# Designing a minibinder against a Bacteroidota phytanoyl-CoA dioxygenase family protein

The target is a phytanoyl-CoA dioxygenase family protein from Bacteroidota, possibly one domain of it.

Target sequence: MLAGIEAVLGREYKLSSLNYRAAKPGKGHQKLHVDWKNTVVNGAYQVCNSIWLLDDFTESNGSTRIVPKTHKLNRLPDEVMADPNDKHPDEIRIIAPAGSVFIFNSHVWHGGTTNLTDKDRRSIHSYFCNRAQPQQIDQSRYITEETLHRIGERGRYILAV

Starting binder, 83 residues: MSLEELAKANNAKIITLSDGTTVLVVDAGVDFAIIIPIPEEMAEAIREAAENPMALLERAFREADENPELEEELLRRLRELKS

Predicted starting complex, target first:
């Protein structure tokens, strides 16, 4: 998992936030968006997301959609599309079993889709950023003493604690 | 679903690491991957995450410390696909 983050951000990254997310029945749709709106110069990507699948992601239960290669455009979806809520002709849905982790350069155009099933589709989002950027959640304020003692030097470095 | 069916569904290439871990990498030159754990590990990963999200990261840190050559293998393979 950490190798996937490093492939996007290089070696100098940290955890920005860690959140439980669920696409509830009839919910989950999001317009296509990016997690970093400023221009990227020389492939210096600033953010990378990872989604831990607590349930299967299927074509019908609110799986994440992405538009491949859009992380290279330096264009926002609403600059190109009439309506970023629409299906993009090149979008794909992430299909994988529970227990998988989906790691993506979150400069890519992405969003949730509607969960058409009658069950929650659960996930954990671990969101990473370049160390130069502020964390969305200051991890040092919220880490427990027990967790701090269990994680190694690399873990404390990545959490910036 | 089989790995080939999952790869087709995601328009992905299959990479198998030296420990048998499967990675689906979507489209040549794409900066993302889907890591599918070995099946017997899936139930444990879900149980840990359902109770404490930080446990997922603690596991990831421990695995990287215990298996640095595997992390280096994956990083090398992903970088080759990005170019």
């Amino acid at each position: 998992m950490l190798a996937g983050i490093e492939a996007v951000l290089g070696r100098e990254y940290k955890l920005s936030s860690l959140n439980y997310r669920a696409a509830k029945p009839g919910k989950g749709h999001q317009k296509l968006h990016v997690d970093w709106k400023n221009t990227v110069v020389n492939g210096a990507y600033q953010v990378c997301n990872s989604i831990w699948l607590l349930d299967d992601f299927t074509e019908s239960n609110g799986s994440t959609r992405i538009v491949p290669k859009t992380h290279k455009l330096n264009r926002l979806p609403d600059e190109v599309m009439a309506d970023p809520n629409d299906k993009h002709p090149d979008e794909i849905r992430i299909i994988a079993p529970a227990g998988s982790v989906f790691i993506f350069n979150s400069h890519v155009w992405h969003g949730g889709t509607t969960n058409l099933t009658d069950k929650d589709r659960r996930s954990i989002h671990s969101y990473f950023c370049n160390r130069a950027q502020p964390q969305q959640i200051d991890q040092s304020r919220y880490i427990t003493e027990e967790t701090l003692h269990r994680i190694g030097e690399r873990g404390r470095y990545i959490l910036a604690v | 679903m089989s790995l080939e069916e999952l790869a087709k569904a995601n328009n992905a290439k299959i990479i198998t690491l030296s420990d048998g871990t499967t990675v689906l990498v979507v489209d040549a030159g794409v900066d993302f991957a889907i890591i599918i754990p070995i099946p017997e590990e899936m139930a444990e990963a879900i149980r840990e995450a359902a109770e404490n999200p930080m446990a997922l990261l603690e596991r990831a840190f421990r695995e990287a410390d215990e298996n640095p050559e595997l992390e280096e293998e994956l990083l090398r393979r992903l970088r080759e696909l990005k170019s």

Every structure and every effect on binding described here comes from a structure prediction model's scoring of the interface; nothing was measured.

## Strand 3 and the middle of helix 3

The first step makes two substitutions in the starting design, which serves as the template (the best design so far): Ile35 to Val on strand 3 and Ala60 to Leu on helix 3. The predicted change in binding is a decrease, so the template stays as it is. Val35 still makes only light contact with the target, around Ala96 and Ser100 to Phe102. Leu60 gains packing on the target's Met1 and Trp52, but binder Ala9 loses Ile95, and Asp31 now reaches His71 through its backbone instead of its side chain. The added contact at 60 evidently does not compensate, though the pair cannot be separated.

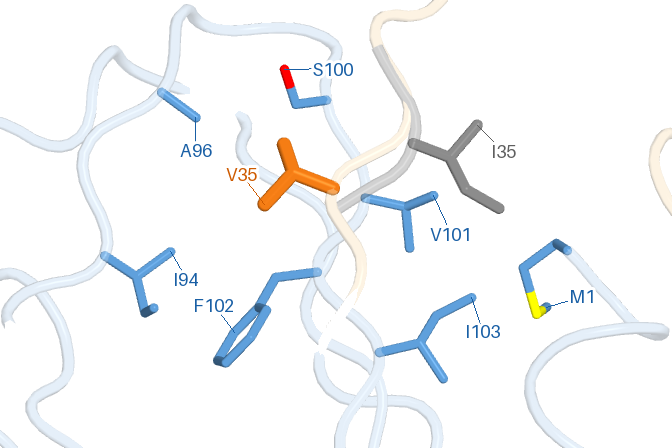
Ile35 to Val, with the old side chain in gray, the new one in orange and target residues including Ala96, Val101 and Ile103 in blue. Here and below, any dashes link polar atoms that lie close in one sampled model; the description keeps to bonds found in a majority of the models.

The next step changes two helix 3 residues, Leu56 to Phe and Glu58 to Gln. What this variant does to binding, relative to the template, is reduce it, according to the model. Leu56 packs on the target's Trp52 and Ile124, and Phe56 keeps only Trp52. Gln58 still packs on Thr147 and Ile151, but the salt bridge from Glu58 to Arg150 is gone. Losing a charge opposite an arginine probably hurts, although the change at 56 may share the blame.

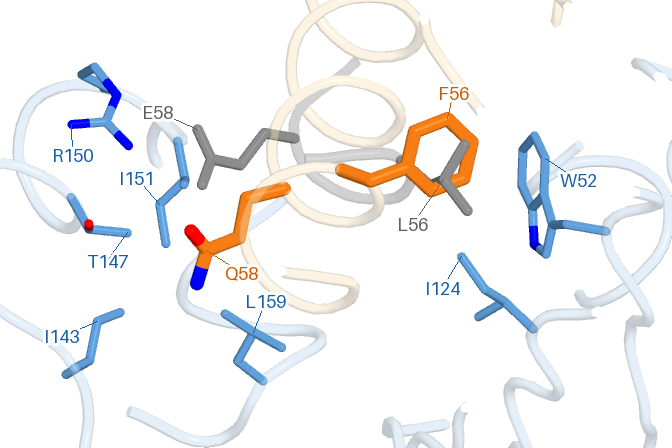
Leu56 to Phe and Glu58 to Gln, near the target's Trp52, Ile124, Thr147 and Arg150.

Another step combines Ala33 to Gly on strand 3 with Phe61 to Leu on helix 3. This variant is predicted to bind about as well as the template, which is kept. Position 33 touches the target only lightly either way. Phe61 sits among the target's Leu2, Ile151, Gly155, Ile158 and Leu159; Leu61 keeps the first three. A smaller but still nonpolar side chain seems to be tolerated here.

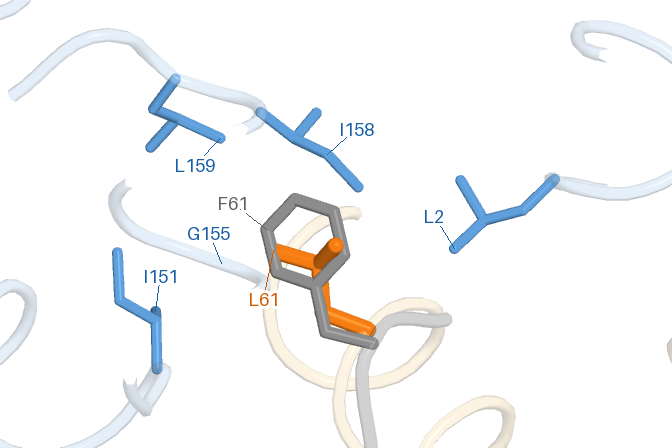
Phe61 to Leu, beside the target's Leu2, Ile151, Gly155, Ile158 and Leu159.

## Helix 1, strand 3 and the start of helix 3

Now Ala9 becomes Leu on helix 1 while Ile35 becomes Ala on strand 3. Grafting the pair onto the template loosens its modelled grip on the target. Leu9 packs on the target's Ile95 just as Ala9 did. Ala35 gains a backbone-to-backbone hydrogen bond with Val101, yet offers less nonpolar surface than isoleucine, which may be part of the cost. Elsewhere, Met42 picks up Gly99 and Glu58 loses Thr147.

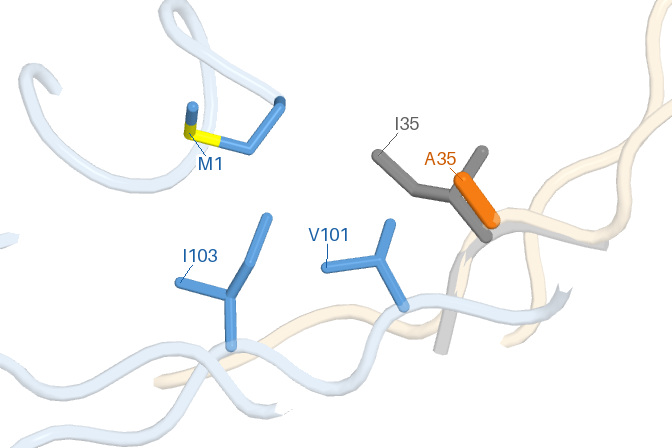
Ile35 to Ala, facing the target's Met1, Val101 and Ile103.

Two further helix 3 substitutions follow: Met54 to Lys and Ala64 to Met. Summed up in a word, the pair is predicted to be worse, and by a large margin. Met54 packs on the target's Leu18 and Leu159. Lys54 gives up both and instead hydrogen-bonds to the backbone of Tyr142. Met64 gains Leu2, Arg154 and Ile158, which does not rescue the design. The likeliest reason is a charged side chain replacing a nonpolar one beside two leucines, but the step does not isolate it.

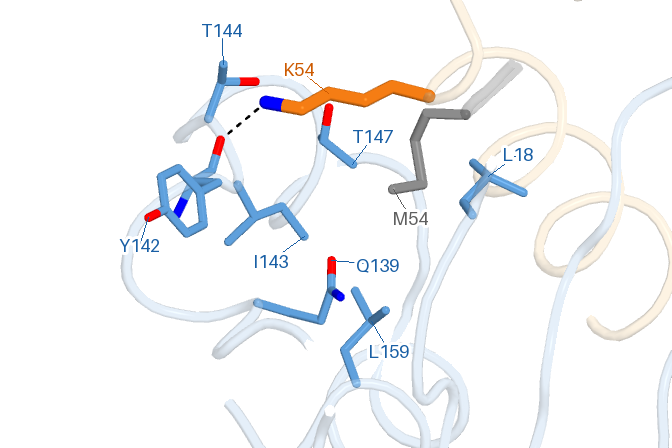
Met54 to Lys, near the target's Leu18, Tyr142 and Leu159.

A single substitution comes next, Leu6 to Tyr on helix 1. The predicted change in binding is none, and the template is retained. Leu6 packs on the target's Ile95 and Pro97, whereas Tyr6 holds only Ile95. Tyrosine can pack and also hydrogen-bond, but here it finds no polar partner, which may be why nothing is gained.

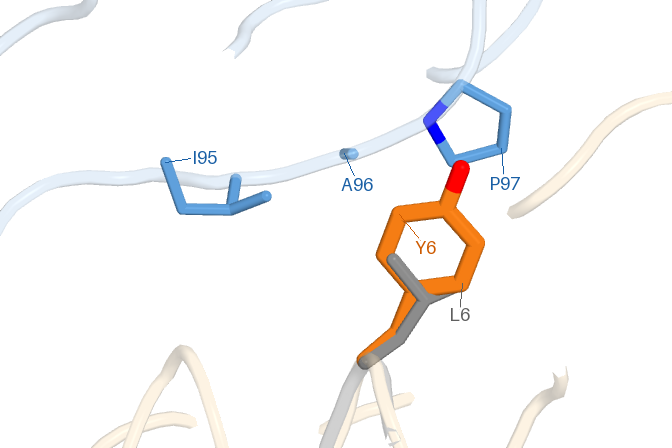
Leu6 to Tyr, against the target's Ile95, Ala96 and Pro97.

## Phe61, helix 2 and the two ends of the binder

Phe61 is changed again, this time alone and to Asn. What Asn61 does to binding, relative to the template, is reduce it, in the model's estimate. It hydrogen-bonds to the backbone of the target's Ile151 and to Arg154, but no longer packs on Leu2, Ile151, Gly155, Ile158 or Leu159. A small polar side chain is probably a poor exchange for a large nonpolar one in such a greasy setting, even with new hydrogen bonds.

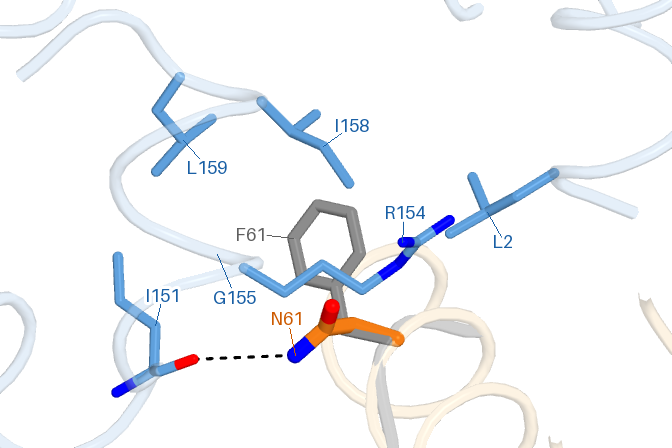
Phe61 to Asn, near the target's Ile151, Arg154, Ile158 and Leu159.

The following step alters helix 2 twice, Met42 to Phe and Ala49 to His. The variant is likely, by prediction, to bind about as well as the template, which does not change. Neither Met42 nor Phe42 has a steady target contact, and position 49 only grazes Ile124, having also brushed Leu54 as alanine. With so little contact at either site, a flat result is unsurprising.

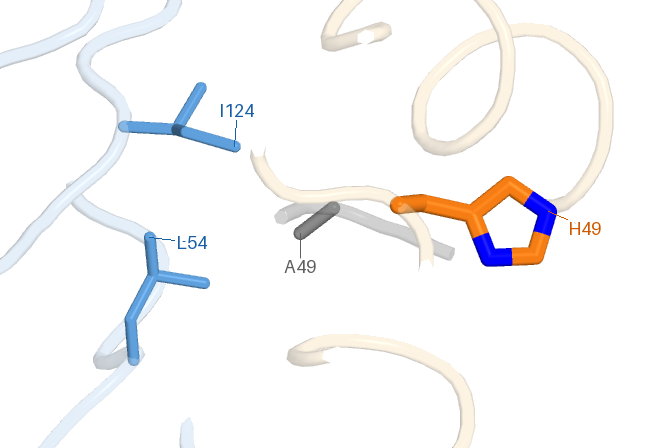
Ala49 to His, close to the target's Leu54 and Ile124.

Next, Leu6 becomes Gly on helix 1 and Leu78 becomes Ala on helix 4. Grafting these onto the template loosens its computed grip on the target. Gly6 keeps only a faint touch on Ile95, and Ala78 the same on Ala7. The binder's Met1 moves onto Ala96 and Pro97, partly covering for Leu6, while Phe32 loses Ile66. Both substitutions remove nonpolar side chain, which probably explains the loss without saying which matters more.

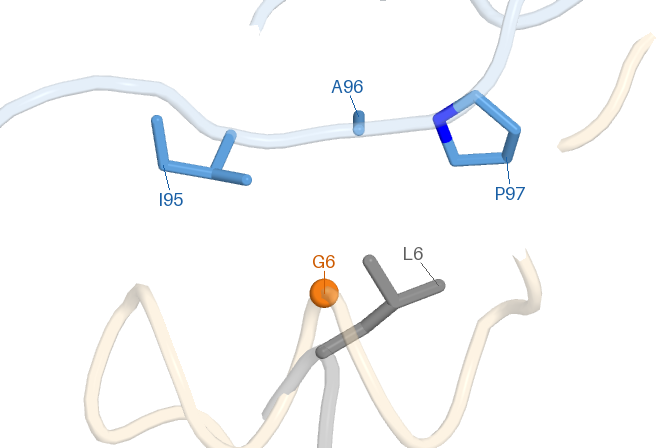
Leu6 to Gly, at the target's Ile95, Ala96 and Pro97.

## Helix 1 with helix 2, then Pro53 and Leu56

Leu6 to Tyr returns, now joined by Ala45 to Ile on helix 2. In a word, the predicted result is better, and both substitutions are carried into a new template. Tyr6 now hydrogen-bonds to the backbone of the target's Arg93 and Ile95 while still packing on Ile95. Ile45 only grazes Gly99. Asn10 shifts from Ile95 to Ile92, and Asp31 gains Pro68 and the backbone of Lys69. Tyrosine's mix of ring and polar group seems to suit this loop, but since Tyr6 alone was neutral, the gain belongs to the pair.

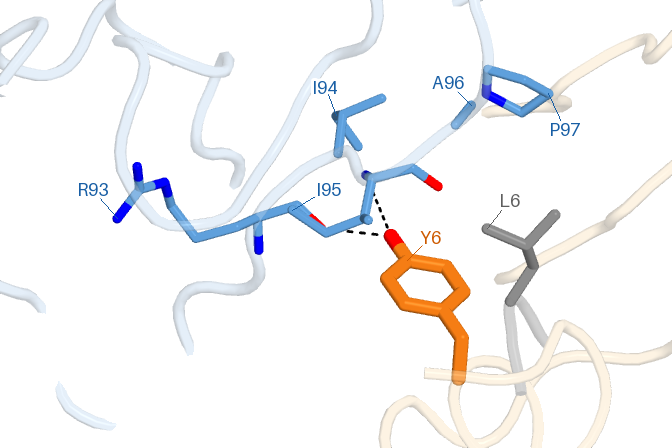
Leu6 to Tyr, with the target's Arg93, Ile94, Ile95 and Pro97.

On this new template, Pro53 to Phe and Ala60 to His are tried together on helix 3. The predicted change in binding is a large decrease, and the template holds. Pro53 had packed on the target's Leu18 and Ile124, and Ala60 on Leu2. The model finds no arrangement of the variant it can trust, so contacts cannot explain the failure or divide it between the two sites.

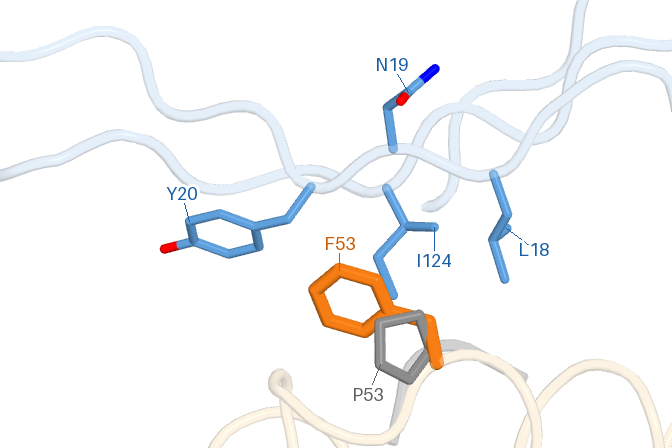
Pro53 to Phe, in the area of the target's Leu18, Tyr20 and Ile124.

Leu56 to Phe is then made by itself. What it does to binding, relative to the template, is reduce it, again by prediction. Phe56 keeps Trp52 and Ile124 and even adds Leu54, while Leu57 gains Ser126. Against that, Asp31 loses Pro68 and Ile35 loses Ile103. The direct contacts do not account for the drop; phenylalanine's extra bulk may simply fit less well.

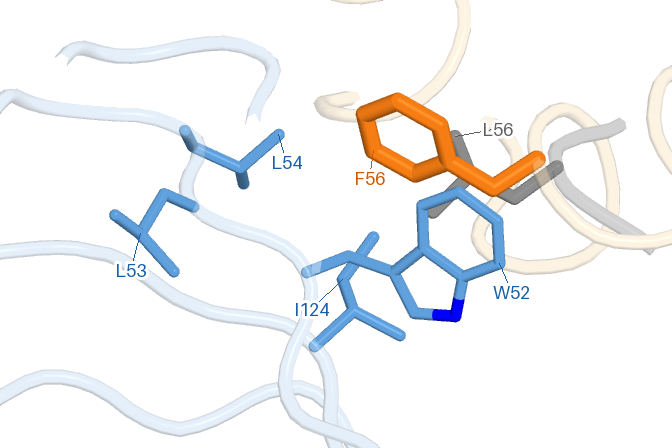
Leu56 to Phe, near the target's Trp52, Leu54 and Ile124.

## Phe61 again, and the strand 3 and helix 2 face

One step pairs Asn10 to Trp on helix 1 with Phe61 to Val on helix 3. This variant is expected to bind the target less avidly than the template, which remains in place. Trp10 packs on Ile92, as Asn10 did. Val61 holds Gly155 and adds Arg154, but loses Leu2, Ile151, Ile158 and Leu159. Valine is nonpolar but probably too small to fill phenylalanine's place, though Trp10 could also contribute.

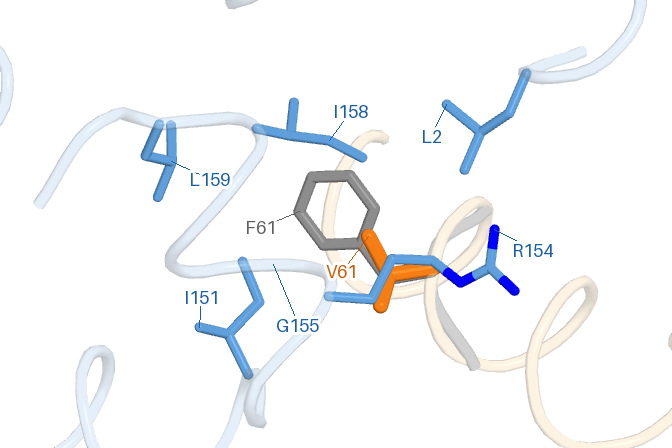
Phe61 to Val, beside the target's Leu2, Arg154, Gly155 and Leu159.

Two methionines come next: Ile35 to Met on strand 3 and Ile45 to Met on helix 2. Grafting them onto the template loosens its predicted grip on the target. Met35 keeps Met1 and the backbone pairing with Val101 but loses Ile103. Met45 gains Trp52, and Ala64 loses Arg154. The contacts are mixed and give no firm reason.

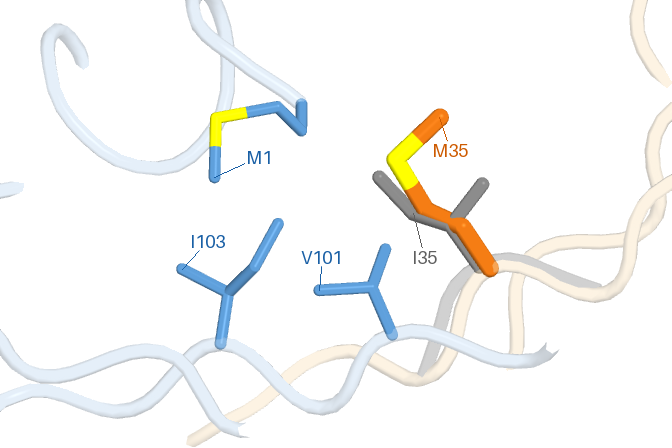
Ile35 to Met, against the target's Met1, Val101 and Ile103.

Ile46 to Trp, on helix 2, is tested alone. Summed up in a word, the prediction is worse, by a wide margin. Ile46 packs on the target's Ala98 and Gly99; Trp46 keeps Gly99 and gains Trp52 and Leu54. Meanwhile Asp31 loses Pro68 and its hydrogen bonds to His71 and the Lys69 backbone. The large ring system probably crowds a site that suits isoleucine, disturbing contacts elsewhere.

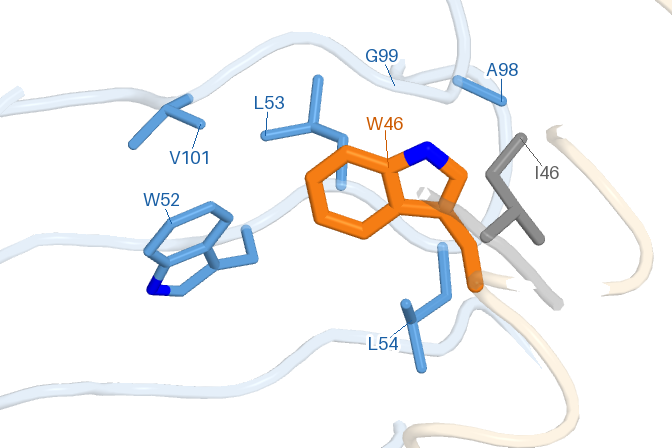
Ile46 to Trp, near the target's Trp52, Leu54, Ala98 and Gly99.

## Pro53, Ala33 and Leu56

Pro53 to Val on helix 3 is combined with Arg79 to Leu on helix 4. The predicted change in binding is once more a large decrease, leaving the template alone. Pro53 had packed on Leu18 and Ile124, and Arg79 had formed a salt bridge with the target's Glu6. No dependable complex is predicted, so the contacts are silent. Leucine cannot replace that salt bridge, but whether this or the loss of proline dominates is unknown.

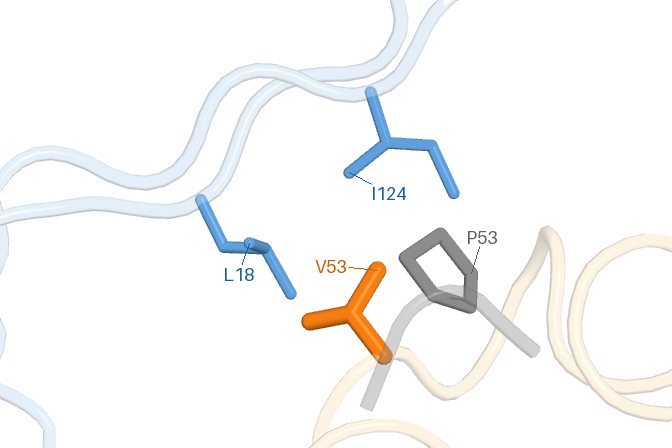
Pro53 to Val, near the target's Leu18 and Ile124.

Ala33 to Met, on strand 3, is made alone. What it does to binding, relative to the template, is improve it, by the model's reckoning, and Met33 is carried forward. It packs on the target's Gly4 and Ile103 and keeps the strand's backbone pairing with Ile103. Val30 also gains Tyr45 and Glu71 gains Leu2, while Asp31 loses its hydrogen bond to His71. A longer nonpolar side chain likely covers surface that alanine leaves open.

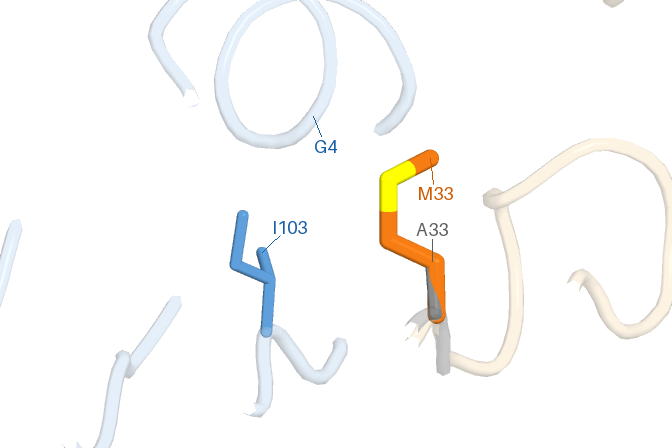
Ala33 to Met, with the target's Gly4 and Ile103.

With Met33 in the template, Leu56 is changed to Glu on helix 3. The variant is likely to bind less avidly than the template, the model suggests, and is set aside. Glu56 keeps Trp52 but loses Ile124. Nearby, Pro53 and Leu57 both lose Leu18, and Met54 loses Leu159. A negative charge among these nonpolar residues is the probable cause.

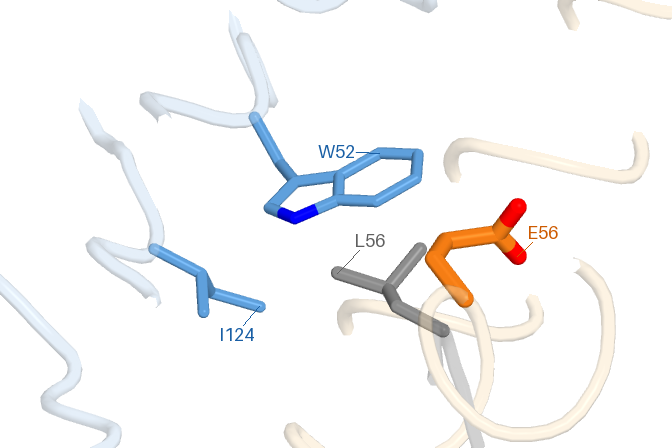
Leu56 to Glu, at the target's Trp52 and Ile124.

## The resulting design

The best design carries Leu6 to Tyr, Ala33 to Met and Ala45 to Ile. It is predicted to bind far better than the starting design, through a confidently modelled interface.

Final binder: MSLEEYAKANNAKIITLSDGTTVLVVDAGVDFMIIIPIPEEMAEIIREAAENPMALLERAFREADENPELEEELLRRLRELKS

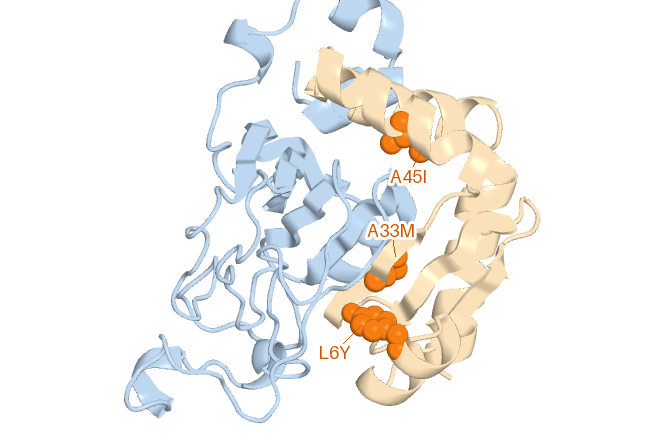
The whole final complex, target in pale blue and binder in pale orange, with the substituted side chains Tyr6, Met33 and Ile45 as orange spheres.

## What this target wants from a binder

The predictions favor a nonpolar helix 3. At 61, a large nonpolar side chain does best: Phe is kept, Leu passes in a paired test, Asn fails alone, and Val falls short beside another change. At 56, Leu is preferred over both Phe and Glu. Met54 and Pro53 are best left alone, although their replacements were only tried in pairs.

On strand 3, Met33 is favored by a clean single test. Ile35 is worth keeping, since Val, Ala and Met all came with losses, but each had a partner. On helix 2, Ile46 suits the surface at Ala98 and Gly99, and Trp is to be avoided there.

At position 6, Tyr can serve the loop around Arg93 and Ile95, but its benefit appears only together with Ile45. Charge seems useful where it meets its opposite: Glu58 with Arg150, and Arg79 with Glu6, though neither was tested alone. Above all, the predictions warn against trading nonpolar contact on helix 3 for a new hydrogen bond.